# Mutating an antibody Fv against Muribaculum intestinale TonB

The target was energy transducer TonB from Muribaculum intestinale, possibly a single domain of it: MQEDVKADASDEVCLAPDKPAQYPGGEVAMMRWIAANLRYPPVAYENKIQGRVVLQIEISATGEVDKVNVIRDAAPHLNAEAVRVAKKMKGWVPGTYNGRPVRTKMNLPITFKL

The starting antibody Fv: VH: QVQLQESGAEVMKPGASVKISCKATGYGISMSGMEWVKQRPGHGLEWIGEIIPYLGETYYNEKFKGKATFTADTSSNTAYMQLSSLTSEDSAVYYCARWVADTQYWGQGTTLTVSS VL: DIELTQSPATLSVTPGDSVSLSCRASQSVSNYLHWYQQKSHESPRLLIKYATESASGIPSRFSGSGSGTDFTLSINSVETEDFGMYFCQQARGDLLTFGGGTKLEIK

This is the structural model for those sequences.
């Protein structure tokens, strides 16, 4: 019972954090990590399917990516790979509000080009 | 509080160029990007395209290639659309819009009038 | 390019009527279809996202259905503030497109 009161407050997405969640090394490191870990799905590669998937990810107050939604679809195989890669990203510094870590959302675009 | 504030209405001569700004508050625009939409009186909505500053990428509806140019200044959290070689067909309301998480936000619209 | 065809172009109704607005895509967009309301001199307002999910703060009389190529926006018991334009938008792929719109007007 007492856990649920604190958990309910900590589960809410902070829509206006003082600082957003940050990937270690910033956007450049994020781009490099995604490029190094993104695998072009074989079926999409063979059929010359390209596109941009835009994900909505939630980064928890502990820095984990635990919810990923596709908010702009490209193709089923591309969507699935984008989700897989996003869930593998580790080491996020969580967003903060009033100096405390909070759950935040962000959009993460991932491009598939041949 | 996430808001999008566009620059004010513009009255322009044919052949000129104009730059419309869209300042976002709240979340940064680097990863969310910004979309631009045109609406002429009596017409529907036309998607002009988008900029994703995080990727360094712009995407244009083919109809607007050569007409519209997107830029962004992530330090001021402001996106820009420049329209070149204006004609009367460019007279419209121009909206910026973006998704932050599962919520969509729209600017108030910038009215552009191109008159001889 | 994915074309969206909305029908009817105009729908004249009396408050209290229930109505359905159609949006048909030229090819499958899965569930990546959004519905917007636009009243005169206002920015568009998101009503339904991903074909069936209500946007935040939208009255329950609005609902969306469909997937693939055929989509419907339903308004149960139209209220006077509901009159205006309704647009669908597909968000599958690199080029987003809007339908031509349906005008909901008082009979």
């Amino acid at each position: 019972m007492q856990e649920d009161v604190k958990a309910d407050a900590s589960d809410e997405v902070c829509l206006a954090p003082d600082k957003p969640a940050q990937y270690p090394g910033g956007e450049v490191a994020m781009m490099r990590w995604i490029a190094a870990n993104l695998r072009y799905p074989p079926v999409a590669y063979e059929n010359k399917i390209q596109g941009r998937v835009v994900l909505q990810i939630e980064i928890s107050a502990t820095g984990e990516v635990d919810k990923v939604n596709v908010i702009r679809d490209a193709a089923p195989h591309l969507n699935a790979e984008a989700v897989r890669v996003a869930k593998k990203m580790k080491g996020w510094v969580p967003g903060t509000y009033n100096g405390r870590p909070v759950r935040t959302k962000m959009n993460l675009p991932i491009t598939f080009k041949l | 509080q996430v808001q999008l504030q566009e620059s004010g209405a513009e009255v322009m001569k044919p052949g000129a160029s104009v730059k419309i700004s869209c300042k976002a508050t709240g979340y940064g625009i680097s990863m969310s990007g910004m979309e631009w939409v045109k609406q002429r009186p009596g017409h529907g909505l036309e998607w002009i395209g988008e900029i994703i500053p995080y990727l360094g990428e712009t995407y244009y509806n083919e109809k607007f290639k050569g007409k519209a140019t997107f830029t962004a200044d992530t330090s001021s959290n402001t996106a820009y659309m420049q329209l070149s070689s204006l004609t009367s067909e460019d007279s419209a309301v121009y909206y910026c819009a973006r998704w932050v998480a599962d919520t969509q936000y729209w600017g108030q619209g910038t009215t552009l009038t191109v008159s001889s | 390019d994915i074309e969206l065809t909305q029908s009817p172009a105009t729908l004249s109704v009396t408050p209290g009527d229930s109505v359905s607005l159609s949006c048909r895509a030229s090819q499958s967009v899965s569930n990546y279809l959004h519905w917007y309301q636009q009243k005169s001199h206002e920015s568009p307002r998101l009503l339904i996202k991903y074909a069936t999910e209500s946007a935040s703060g939208i009255p329950s009389r609005f609902s969306g259905s469909g997937s693939g190529t055929d989509f419907t926006l339903s308004i149960n018991s139209v209220e006077t503030e509901d009159f205006g334009m309704y647009f669908c938008q597909q968000a599958r792929g690199d080029l987003l497109t809007f339908g031509g719109g349906t005008k909901l007007e008082i009979k």

The site spanned target strands (R52, V54, Q56, V70 to R72, K105 to T111), helices (E27, M30, M31, I34) and loops (L15, D73, K113). HC and LC denote the antibody's heavy and light chains, each numbered sequentially. All structures and binding effects were computed, and none was checked by experiment. The starting Fv had no reliably modeled position on TonB.

## 1. HC Y27N, HC L55G and LC Y50W

This triple mutant was a poorer predicted binder than the starting Fv. It replaced a CDR-H1 ring with a small amide, removed a CDR-H2 side chain and enlarged a CDR-L2 ring. Neither design docked convincingly, so contacts could not explain the difference.

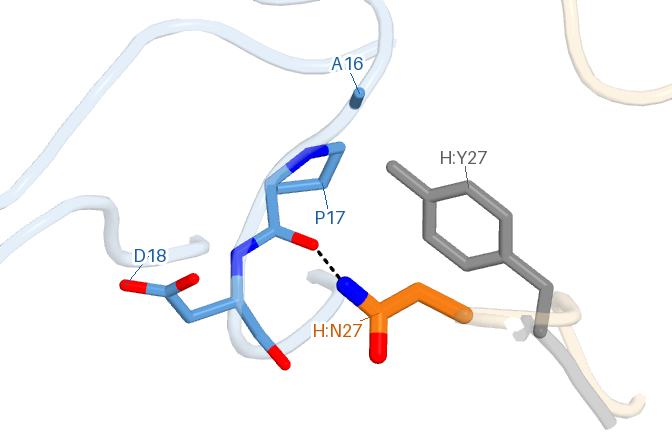
HC Y27N by target A16, P17 and D18, with the old binder laid onto the new pose; close-ups show old side chains gray, new ones orange and target residues blue. The close-ups each come from a single predicted structure, whose polar contacts are dashed; a bond that most other predictions lack is treated as absent in the text.

## 2. HC Y27Q, HC Y59F and LC Y32V

Replacing these three tyrosines, in CDR-H1, CDR-H2 and CDR-L1, was predicted to diminish binding. Each position lost a hydroxyl, and two also lost their rings. The binding mode stayed uncertain, and no single mutation could be blamed.

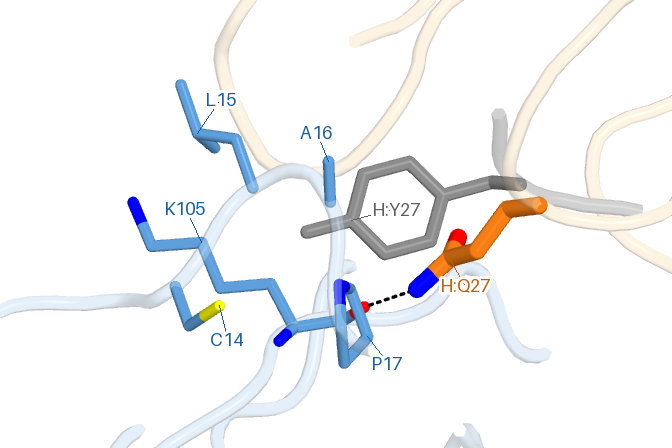
HC Y27Q with target C14, L15, A16, P17 and K105.

## 3. LC Y32W

On its own, LC Y32W was expected to hurt. The larger CDR-L1 ring left the Fv without a settled position, so there were no dependable contacts to interpret.

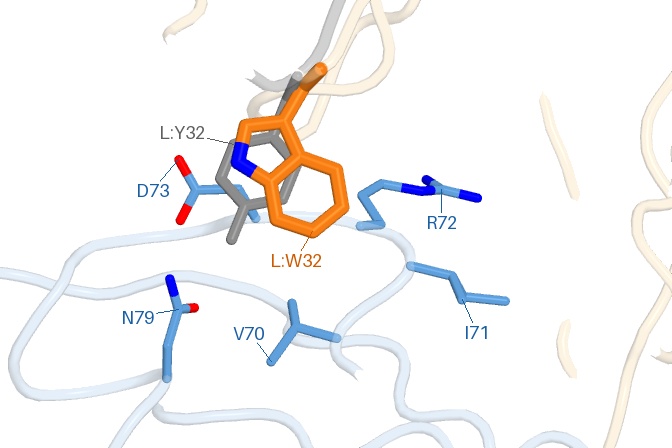
LC Y32W with target V70, I71, R72, D73 and N79.

## 4. LC Y50F

LC Y50F was predicted to be advantageous. A credible complex emerged, with F50 in CDR-L2 resting against target I71. Phenylalanine keeps the ring but lacks the hydroxyl, which probably suited this nonpolar neighbor, since burying an unpaired polar group is costly. This mutant became the best design so far.

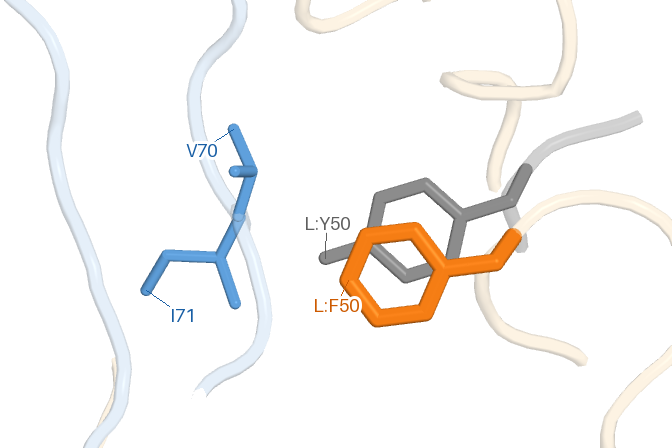
LC Y50F beside target V70 and I71.

## 5. HC E35Q, HC E50V and HC E57S

Neutralizing these three glutamates gave a large predicted loss. In CDR-H2, HC E50 had formed salt bridges with target R52 and R72, while HC E57 had paired with target K113 and both touched and hydrogen-bonded to target T111. HC E35, in CDR-H1, had no consistent contact.

The mutant no longer docked reliably. Losing the acids that faced this basic patch was the likely cause, although their separate contributions were unresolved.

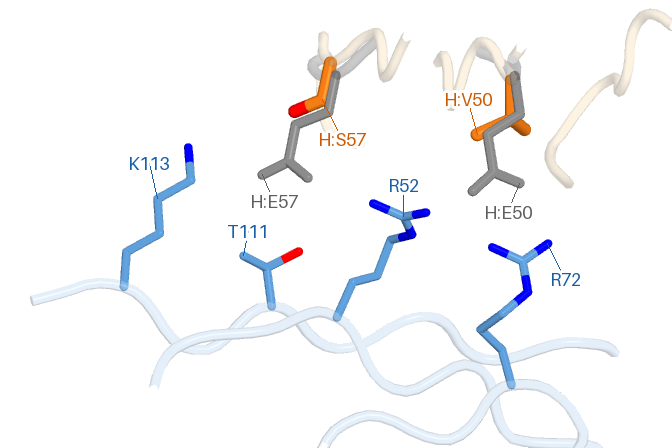
HC E57S and E50V with target R52, R72, T111 and K113, the mutant laid onto the earlier design's pose.

## 6. HC M31F and LC A91N

This pair was predicted to be severely damaging. HC M31 in CDR-H1 had lain against target M30 and M106, and LC A91 in CDR-L3 had made a backbone-to-backbone hydrogen bond with target D73. The mutant's placement was uncertain. A rigid ring may have fitted less well than flexible methionine, or asparagine may have disturbed the close backbone approach.

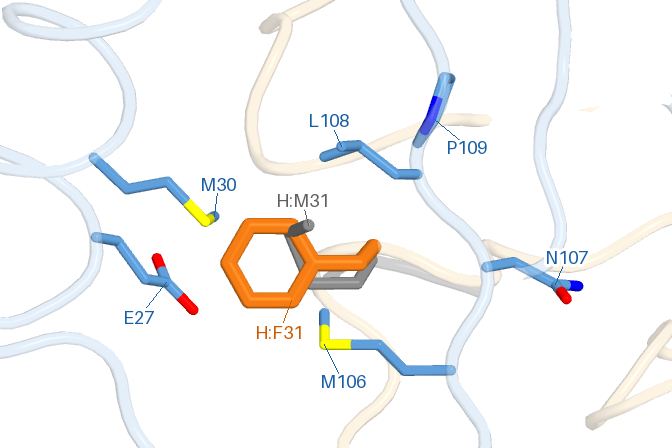
HC M31F with target E27, M30, M106, N107, L108 and P109.

## 7. HC Y54F and LC Y32K

Together, these mutations were expected to hurt binding. HC F54 in CDR-H2 kept the tyrosine's contacts with target E27, M31 and P109 and added target M30. LC K32 still touched target V70, I71 and D73 and gained a hydrogen bond to the V70 backbone.

Elsewhere, HC Y27, M31 and S32 gained contacts, while HC E57 stopped packing against target T111. These mostly added contacts did not explain the setback.

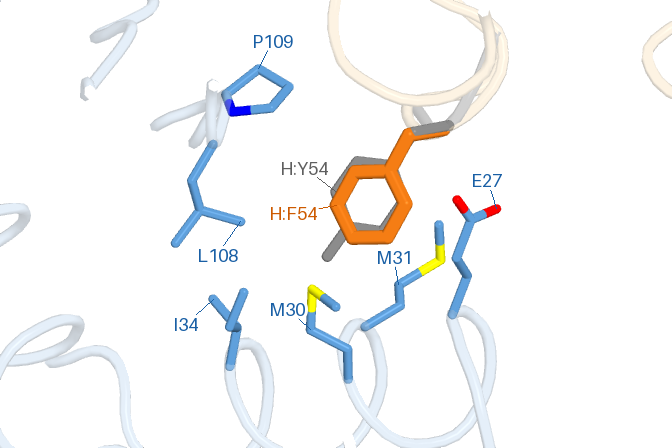
HC Y54F with target E27, M30, M31, I34, L108 and P109.

## 8. HC L55E and LC D94E

The mutant carrying these two glutamates was a much poorer predicted binder. HC L55 had covered target P109, whereas LC D94 in CDR-L3 had only grazed target G51 and R52. No dependable complex remained. Placing a charge against the nonpolar proline ring seemed the likelier problem, though the lengthened LC acid could also have contributed.

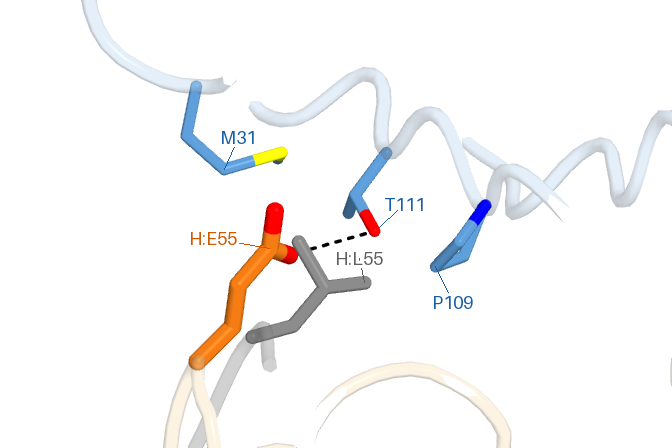
HC L55E near target M31, P109 and T111.

## 9. HC L55G, HC Y59H and LC A91K

This combination was predicted to diminish binding sharply. Previously, HC L55 had met target P109, HC Y59 had leaned on target R52 and hydrogen-bonded to T111, and LC A91 had bonded through its backbone to target D73.

The mutant's binding mode was unclear. Glycine offered no side chain to cover the proline, histidine supplied a smaller, more polar ring, and lysine brought positive charge near target R72. Any of these might have mattered.

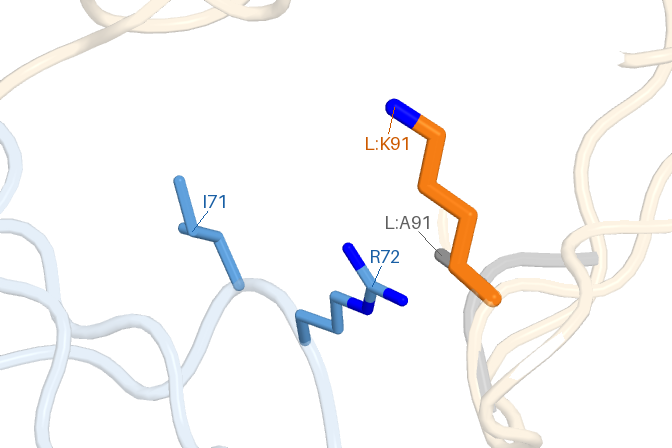
LC A91K near target I71 and R72.

## 10. HC Y54E and LC L96F

A large predicted loss followed these two mutations. HC Y54 had contacted target E27, M31 and P109, and LC L96 in CDR-L3 had rested on target R72. The Fv could no longer be placed with confidence. Glutamate plausibly mismatched a largely nonpolar surface edged by another acid, and phenylalanine may have crowded the arginine.

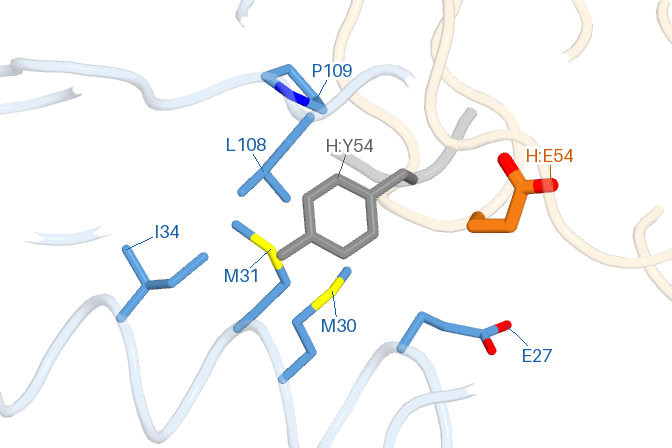
HC Y54E with target E27, M30, M31, I34, L108 and P109.

## 11. LC Y32K

Alone, LC Y32K was predicted to be tolerated, with essentially no change in binding. Lysine preserved the tyrosine's contacts with target V70, I71 and D73 and added a salt bridge to D73, perhaps just offsetting the lost ring. This suggested that the setback in mutant 7 came from HC Y54F or from the pairing. The LC Y50F mutant remained the best design so far.

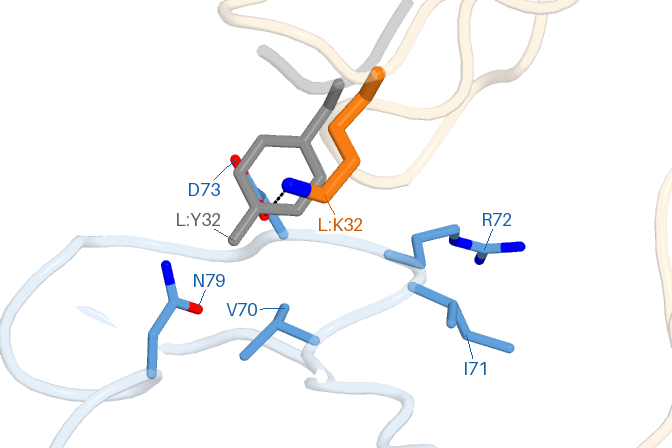
LC Y32K with target V70, I71, R72, D73 and N79.

## 12. HC Y59F and HC V100G

These mutations were predicted to boost binding greatly. HC F59 stayed against target R52 but gave up the hydrogen bond to T111. In CDR-H3, HC V100 had only brushed target Q56, whereas G100 hydrogen-bonded to it through the backbone. Neighboring HC A101 shifted its backbone bond from target Q56 to K105 and also packed against that lysine.

Glycine's small size and flexibility may have let the loop settle against the strands, although neither mutation was tested alone. Both were carried forward.

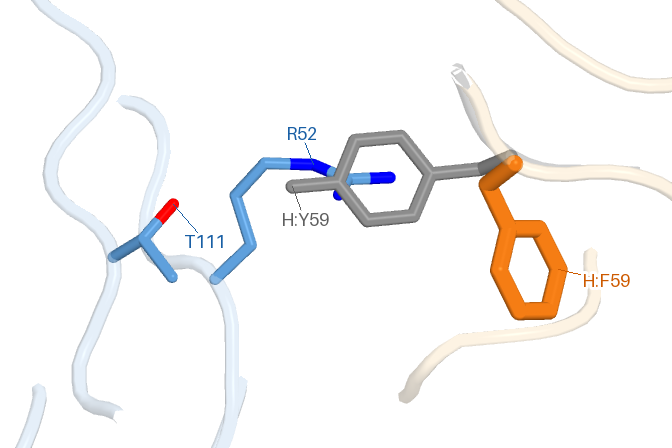
HC Y59F beside target R52 and T111.

## 13. HC Y27A and HC A101L

This double mutant was expected to hurt binding badly. HC A27 lost the tyrosine's hydrogen bond to the target L15 backbone. HC L101 touched target M106 as well as K105, but its backbone bond moved from K105 back to Q56.

HC G100 switched its bond from target Q56 to N107, and HC W99 lost both its packing on target I71 and its backbone bond to N107. The bulkier leucine probably displaced CDR-H3, though the missing tyrosine may have shared the blame.

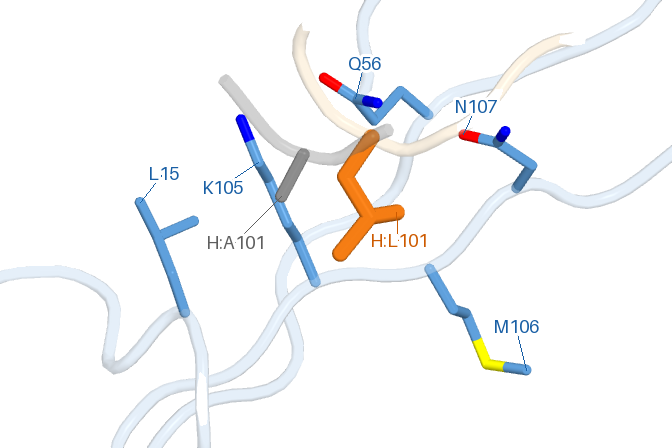
HC A101L with target L15, Q56, K105, M106 and N107.

## 14. LC Y32K, LC R92K and LC L95I

The three LC mutations gave a predicted gain. LC Y32 had touched target V70 and D73; K32 also reached I71 and formed a salt bridge with D73. In CDR-L3, LC K92 retained arginine's packing and salt bridge with D73, while position 95 made no lasting contact before or after.

HC M31 and L55 picked up target P109 and T111, respectively, as HC I52 and E57 lost packing on target R52 and T111. Two lysines may have complemented D73 well, but Y32K alone had earlier been neutral, so credit belonged to the set. This became the best design so far.

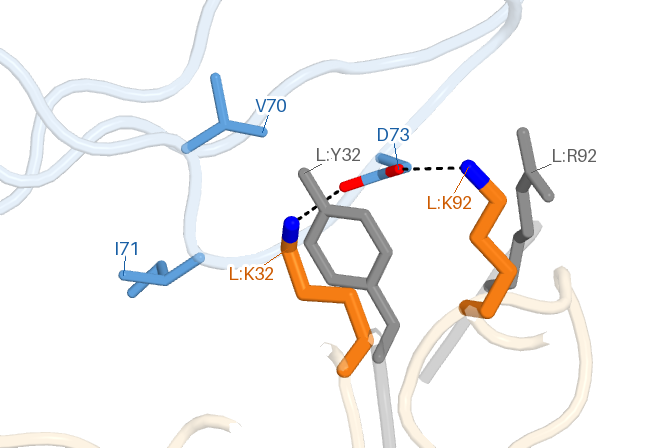
LC Y32K and R92K with target V70, I71 and D73.

## 15. HC Y27D, HC Y54F and HC T58D

This mutant was a better predicted binder. HC F54 added target M30 and I34 to the tyrosine's contacts with E27, M31 and P109. HC D27 gave up the bond to target L15, and position 58 in CDR-H2 remained without a stable contact. HC L55 gained target I110 and HC E57 regained packing on T111, while HC M31 lost target E27 and L108.

Broader nonpolar packing by F54 could have helped, but it had also appeared in the unfavorable mutant 7, so its value probably depended on context. The new aspartates might have acted at a distance on the target's basic residues. All three mutations were kept.

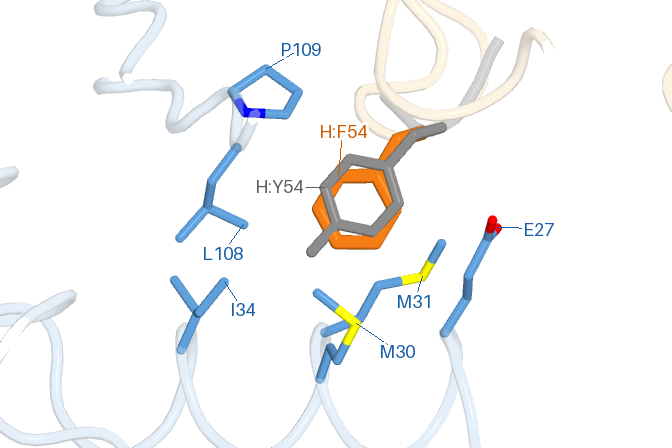
HC Y54F with target E27, M30, M31, I34, L108 and P109.

## What this target favored

Mutant 15 was the best overall, with a confidently modeled interface and far better predicted binding than the starting Fv. It carried HC Y27D, Y54F, T58D, Y59F and V100G, plus LC Y32K, Y50F, R92K and L95I.

Final sequence: VH: QVQLQESGAEVMKPGASVKISCKATGDGISMSGMEWVKQRPGHGLEWIGEIIPFLGEDFYNEKFKGKATFTADTSSNTAYMQLSSLTSEDSAVYYCARWGADTQYWGQGTTLTVSS VL: DIELTQSPATLSVTPGDSVSLSCRASQSVSNKLHWYQQKSHESPRLLIKFATESASGIPSRFSGSGSGTDFTLSINSVETEDFGMYFCQQAKGDILTFGGGTKLEIK

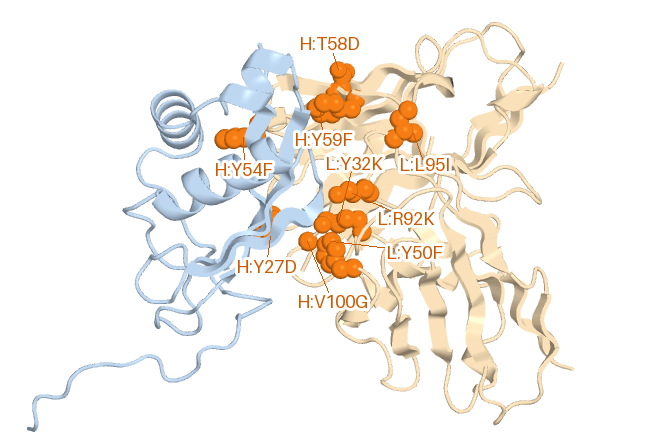
The final complex, with the target pale blue, the binder pale orange and side chains that differ from the start as orange spheres.

The predictions favored matching charge patch by patch: acids at HC 50 and 57 for target R52, R72 and K113, and lysines at LC 32 and 92 for target D73. LC framework K49 remained near target K105, a possible repulsion that went untested.

Nonpolar side chains carried much of the rest. LC F50, the only improvement isolated by a single mutation, joined HC W99 on target I71. HC M31, I52, F54 and L55 surrounded target P109, with F54 reaching the helical M30, M31 and I34. HC F59 and LC L96 lay against target R52 and R72. Small residues at HC 100 and 101 accompanied CDR-H3 backbone bonds to target Q56 and N107.

The predictions argued against neutralizing the CDR-H2 acids, putting acids at HC 54 or 55, reducing HC 55 to glycine, or enlarging HC 31, HC 101, LC 91 or LC 96. Each of those warnings came from combined mutations and was therefore less certain for any one position.